Q: What is the target?

A: It is trafficking protein particle complex subunit 2-like protein from Ascaridoidea, or possibly one domain of it.

Q: The target sequence is: MAICIALIGRDSSPLFVSVYERELHREFDIHMFLYCSLDIVDEKVDGANRSQELYLGPLIADQKFKSFGYVTNTNVKMVLIAEVGNSTLKDQDVRLIFKRLHNAYYSALSNPFYVPGQVMKSRFLEEVAQEVFVR

The starting design, an 85-residue minibinder, is: DESIEDYIEALEQMAERIKRRLEKEGIPITEEIEEEIEEVLEEVFNKVKENRDNSSEYKRELIRLLWAAMRKLRKLVRRVRRRRQ

A model of the two together, with the target as the first chain:
Amino acid sequence: MAICIALIGRDSSPLFVSVYERELHREFDIHMFLYCSLDIVDEKVDGANRSQELYLGPLIADQKFKSFGYVTNTNVKMVLIAEVGNSTLKDQDVRLIFKRLHNAYYSALSNPFYVPGQVMKSRFLEEVAQEVFVR
Amino acid sequence: DESIEDYIEALEQMAERIKRRLEKEGIPITEEIEEEIEEVLEEVFNKVKENRDNSSEYKRELIRLLWAAMRKLRKLVRRVRRRRQ
């Protein structure tokens, strides 16, 4: 079960940030962990050993949370956060979630009224988020 | 439940992580860099003080201020990196 899904634009703009409603009592902690996770994404993207694969895998973990990363070729960053003790999200499950998020992102981007860089109001992104919060 | 003191401490920890990151990259932490970081934090502290008394709107404002600070600090890091290239 994931507790947060985030899509972050090229200028660090939060395009879509969704926190599971049952975790809102820890919302600030989750946002700080998201910040830490983005720091690791930057290291992986800017490093000399950069992979060509979009999926970055595990980013960081502490006593409460762990995160996984993904970056598009246009440098849109995606982060999934789960509780550190979660055992139901296998690597393959996370890869599929990011693939769905990527497709939802492209669908939202194809809306002719959407202005790139702005917050994405997408029912598809919301649906993906709700599915991963409840599973 | 989080308190204002925890929020302030987290902001200070964010500043320390940025400084450690820059040092890891071989970029010295000058007084100019320290002052720019402190200006961002002071701005947030002042706005947090002004908005203390509205519980649900207050938390949304704290999150918005956190992201504003994060964006400013990440822009600072990018500018500092460009000067070194």

Where do they meet?

A: The binder's first and third helices lie against a helical stretch of the target. There the target's Phe28, His31, Met32, Tyr35 and Cys36 offer a largely hydrophobic surface, followed by acidic Asp39, Asp42 and Glu43, with Asp11 and Ser12 alongside. No binder here has been made or tested; all structures and outcomes are computed predictions.

Q: Is a binder with serine in place of Asp1 likely to gain or lose affinity?

A: Likely neither; predicted affinity holds. Asp1, at the binder's tip, only grazes the target's His25, and serine finds no lasting partner, so little seems to be at stake. The starting design remains the current lead.

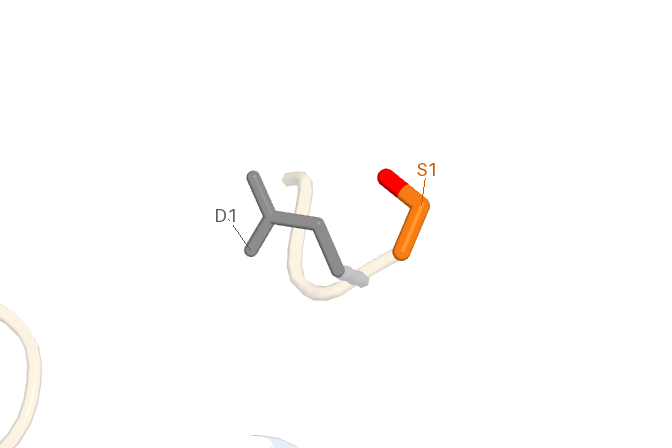
Serine (orange) in place of Asp1 (gray), with no target residue, blue in other close-ups, near enough to be drawn. Only one of the repeated predictions is pictured each time, with dashes for its possible hydrogen bonds; some don't hold up in repeat predictions, and the text doesn't count them.

Q: Would you expect leucine in place of Ile63 to destabilise the complex?

A: No, predicted stability stays about the same. Both side chains rest against the target's Glu27, Phe28 and His31 from the third helix, as suits two hydrophobic residues of equal size. The mutation is not kept.

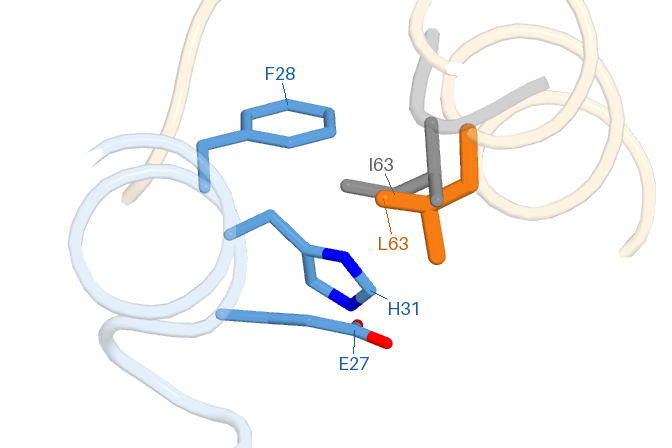
Leucine in place of Ile63, with the target's Glu27, Phe28 and His31.

Q: Is glutamine in place of Arg78 likely to harm binding?

A: No, it is predicted to be neutral. This third-helix arginine only brushes the target's Ser12, and glutamine is just as loosely in touch with its Asp46. The current lead stands.

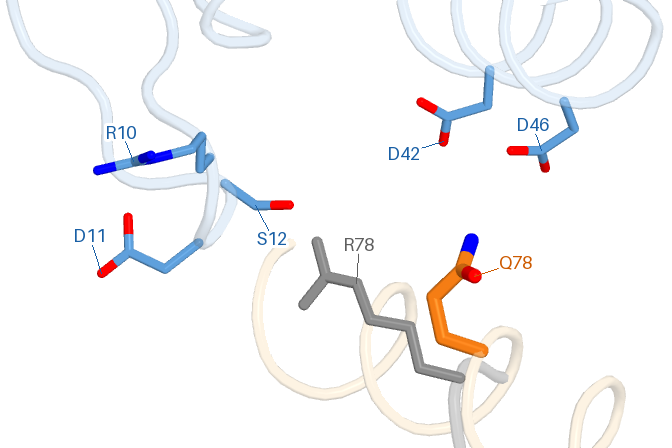
Glutamine in place of Arg78, near the target's Asp11, Ser12, Asp42 and Asp46.

Q: Does valine in place of Ile63 gain or lose affinity?

A: Neither, by the prediction. The smaller valine no longer reaches the target's Glu27 but still meets Phe28 and His31, suggesting that the Glu27 contact is dispensable. Isoleucine stays.

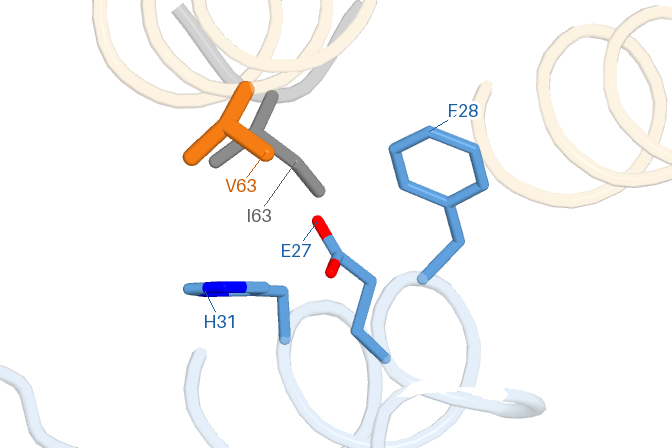
Valine in place of Ile63, with the target's Glu27, Phe28 and His31.

Q: Would arginine in place of Ile63 destabilise the complex?

A: Yes, the complex is predicted to be less stable, and the mutation is dropped. The variant cannot be placed reliably, so its contacts are unknown. Since isoleucine, leucine and valine all serve, a long, charged side chain probably fits poorly against the target's Phe28 and His31.

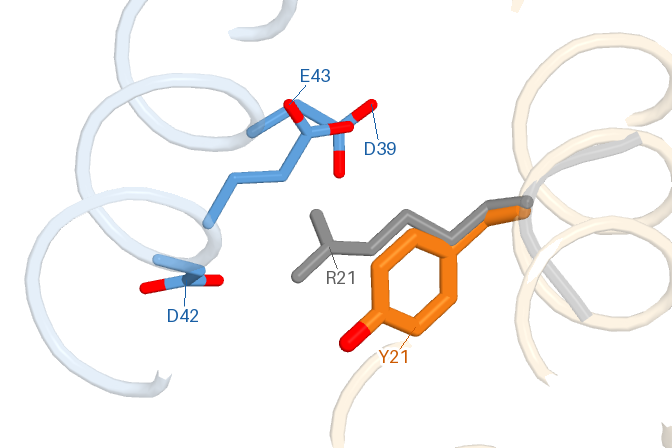
Arginine in place of Ile63.

Q: What about the order of these steps?

A: The arginine step belongs after another, tyrosine in place of Arg21, also made on the starting design. That mutation is predicted to be very harmful to binding and is not kept. Arg21, on the first helix, forms a salt bridge with the target's Asp39. The variant has no dependable placement, but a bulky, neutral ring cannot supply that charge pairing, which may explain the loss.

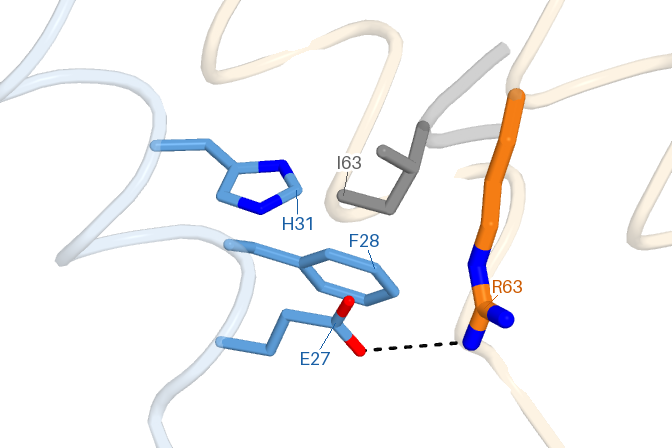
Arginine in place of Ile63, with the target's Glu27, Phe28 and His31.

Q: Is phenylalanine in place of Arg17 likely to raise or lower affinity?

A: Predicted affinity rises greatly. On the first helix, arginine lies against the target's Cys36 and pairs with Asp39. Phenylalanine gives up the salt bridge, keeps Cys36 and reaches the target's Ile60. Covering this nonpolar patch appears to be worth more than the charge pair. This variant becomes the current lead.

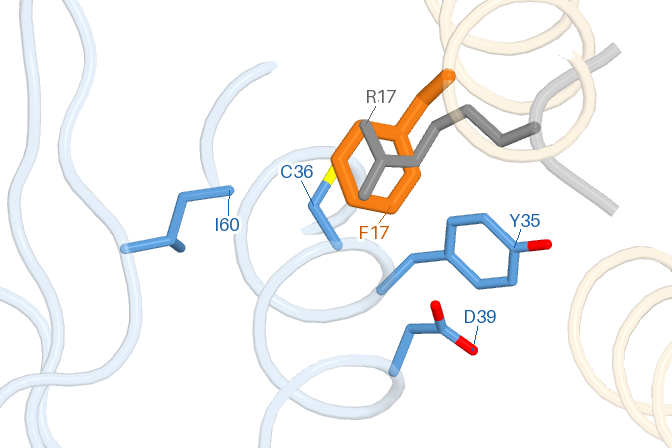
Phenylalanine in place of Arg17, with the target's Tyr35, Cys36, Asp39 and Ile60.

Q: Would you expect arginine in place of Leu73 to destabilise the complex?

A: Yes, a large loss of stability is predicted, so leucine stays. From the third helix it leans on the target's Tyr35. No trustworthy arrangement emerges for the variant; plausibly, a charge disrupts the hydrophobic packing around that ring.

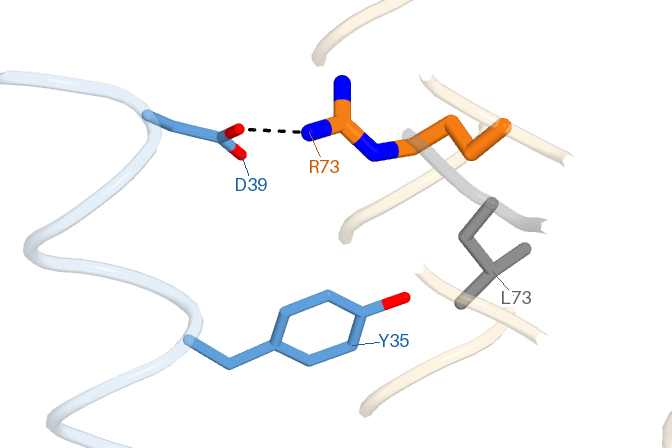
Arginine in place of Leu73, with the target's Tyr35 and Asp39.

Q: With Phe17 now in the binder, is leucine in place of Ile63 harmful?

A: No, it is again predicted to be neutral. Leucine preserves the contacts with the target's Glu27, Phe28 and His31, and the current lead is unchanged.

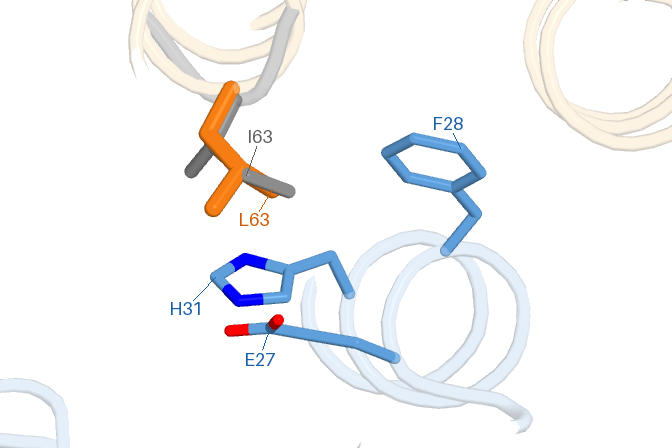
Leucine in place of Ile63, beside the target's Glu27, Phe28 and His31.

Q: The next step puts serine in place of Asp1 and methionine in place of Tyr7. Does affinity rise or fall?

A: It is predicted to rise, and both mutations join the current lead. Serine skims the target's His25 as aspartate does, while methionine, on the first helix, takes over tyrosine's contact with Phe28. Nearby, the binder's Leu11 now meets the target's Phe28 and Met32, though Gln13 leaves Met32. A flexible methionine may let the helix settle differently, and serine alone is neutral in the starting design, but neither mutation is isolated on this background.

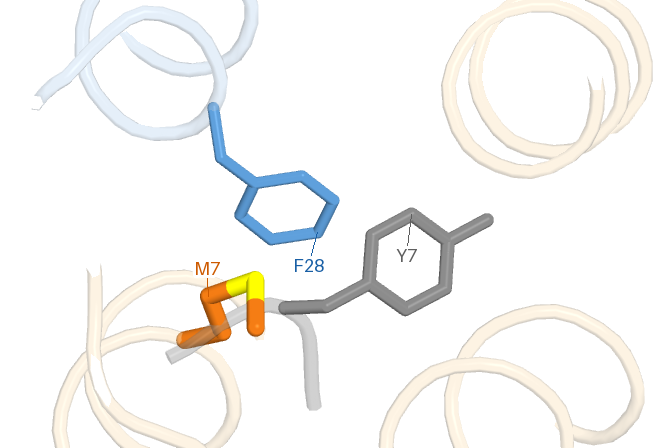
Methionine in place of Tyr7, with the target's Phe28.

Q: Would leucine in place of Arg81 destabilise the complex?

A: Yes, the modelled complex is less stable. Arg81, late in the third helix, forms a salt bridge with the target's Asp39, whereas leucine holds no steady contact. Shifts elsewhere apparently fail to compensate, and arginine is retained.

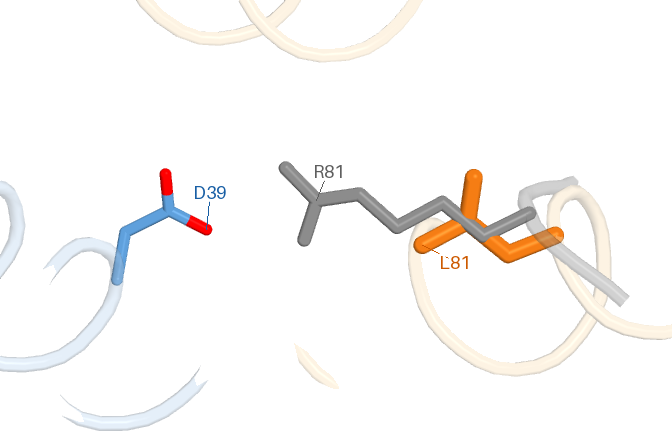
Leucine in place of Arg81, with the target's Asp39.

Q: Is lysine in place of Arg74 likely to harm binding?

A: Yes, it is predicted to be harmful. At this third-helix position, lysine keeps the salbridge to the target's Asp42 but loses the hydrogen bond to Ser12 and the packing against Tyr35. Charge alone seems insufficient: arginine's broad, flat guanidinium group can engage several neighbours at once. Arg74 stays.

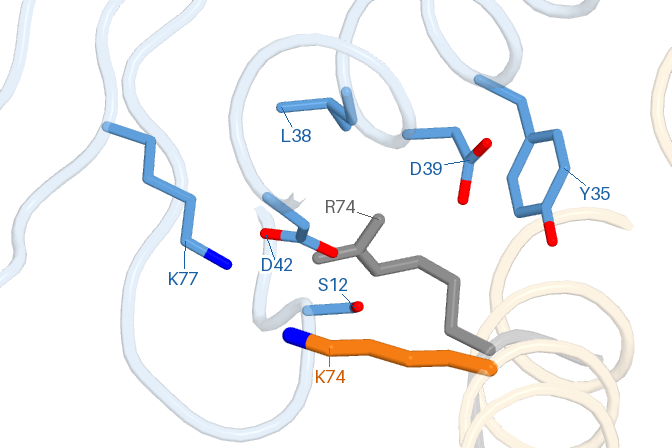
Lysine in place of Arg74, with target residues including Ser12, Tyr35 and Asp42.

Q: Does phenylalanine in place of Met14 gain or lose affinity?

A: It is predicted to gain, and it enters the current lead. The ring keeps methionine's contacts with the target's Met32 and Tyr35 and adds Cys36, probably filling this hydrophobic surface more fully. Along the same first helix, the binder's Asp6 and Ala10 come against the target's Phe28 as Leu11 leaves it.

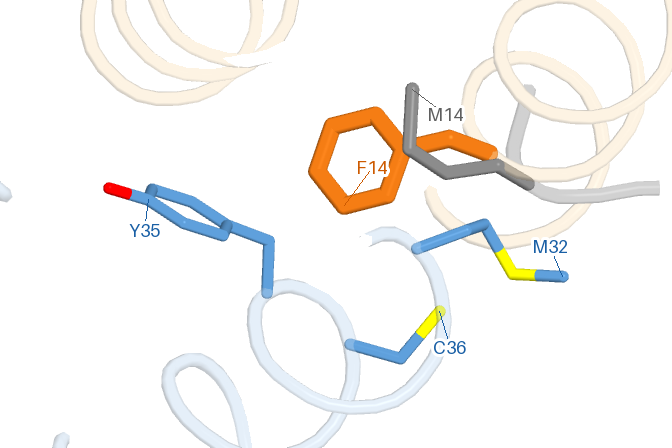
Phenylalanine in place of Met14, with the target's Met32, Tyr35 and Cys36.

Q: Would leucine in place of Phe17, together with lysine in place of Arg71, destabilise the complex?

A: Yes, severely, according to the prediction. Phe17 now rests on the target's Cys36 and Asp39, while leucine scarcely reaches Cys36. Arg71, on the third helix, hydrogen-bonds to the backbone of the target's Asp11 and lies against Ser12, Ser13 and Tyr35; lysine only grazes Asp11 and Tyr35. Both positions lose contact, so neither can be singled out, and both mutations are dropped.

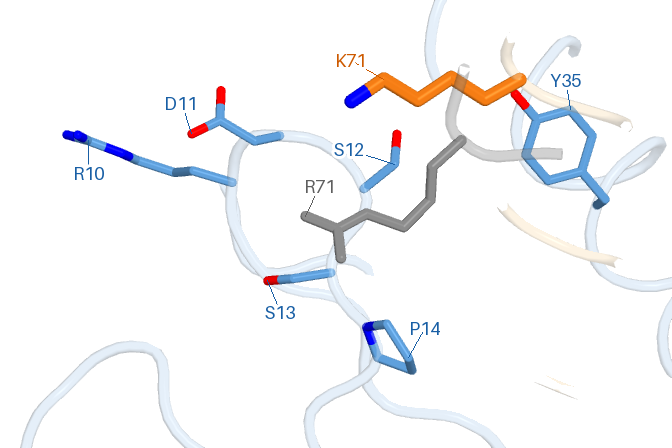
Lysine in place of Arg71, with target residues including Asp11, Ser12, Ser13 and Tyr35.

Q: Is tryptophan in place of Phe14, with glycine in place of Lys59, likely to harm binding?

A: Yes, the predicted harm is large, and neither is kept. Tryptophan holds the target's Met32 and Tyr35 but loses Cys36. Glycine gives up lysine's hydrogen bond to the backbone of the target's Leu24 and its contact with Phe28. The larger ring may fit poorly, or glycine may loosen the third helix; this step cannot separate the two.

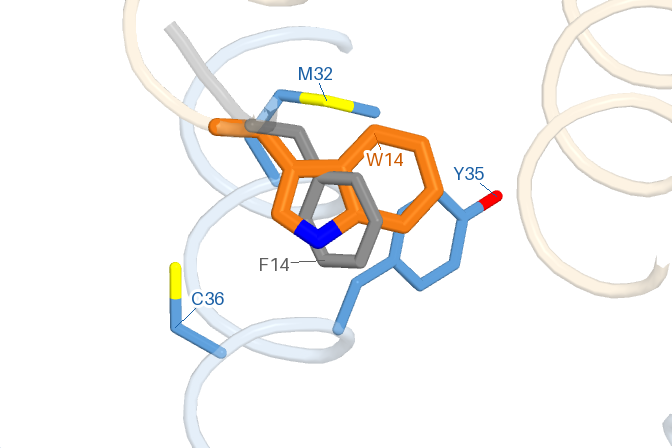
Tryptophan in place of Phe14, with the target's Met32, Tyr35 and Cys36.

Q: With isoleucine in place of Arg21 and tyrosine in place of Leu66, does affinity rise or fall?

A: It is predicted to fall sharply, so the current lead stands. Arg21 pairs with the target's Asp39 and Glu43, and Leu66, on the third helix, touches its Phe28. The variant's placement is too uncertain for contacts to explain the result, though lost charge pairing and crowding are both possible.

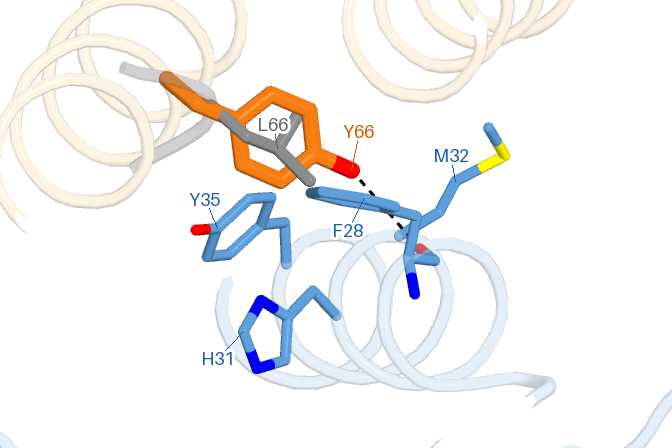
Tyrosine in place of Leu66, with the target's Phe28, His31, Met32 and Tyr35.

Q: Which design is best overall?

A: The one carrying Ser1, Met7, Phe14 and Phe17, which is predicted to bind far better than the start, with a confidently modelled interface. Its sequence is: SESIEDMIEALEQFAEFIKRRLEKEGIPITEEIEEEIEEVLEEVFNKVKENRDNSSEYKRELIRLLWAAMRKLRKLVRRVRRRRQ

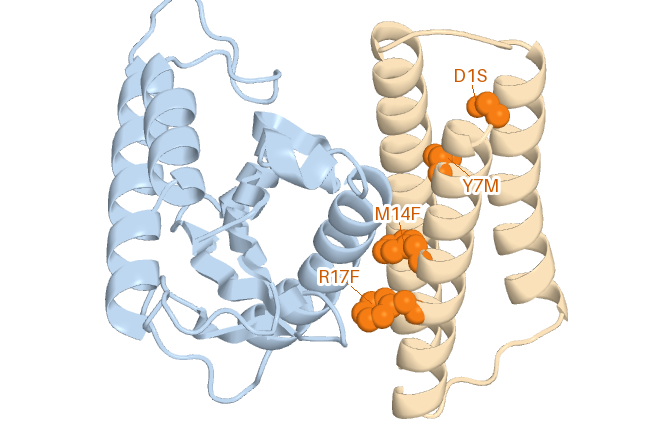
The final complex, with the target pale blue, the binder pale orange and side chains that differ from the start as orange spheres.

Q: What does this target want from a binder?

A: The predictions favor hydrophobic cover from the target's Phe28 to Cys36: phenylalanine at binder positions 14 and 17, leucine at 73, and isoleucine, leucine or valine at 63. Met7 is favored in combination with Ser1. The binder's Trp67 and Met70 also sit in this core, though no step varies them.

Toward the target's acidic residues, the predictions favor arginine at binder positions 21, 74 and 81, while 78 is more forgiving in the starting design. They argue against arginine at 63 or 73, tyrosine at 21, leucine at 81 and even lysine at 74. Keeping Lys59, Leu66 and Arg71 and avoiding tryptophan at 14 or leucine at 17 also looks prudent, although that rests only on paired mutations.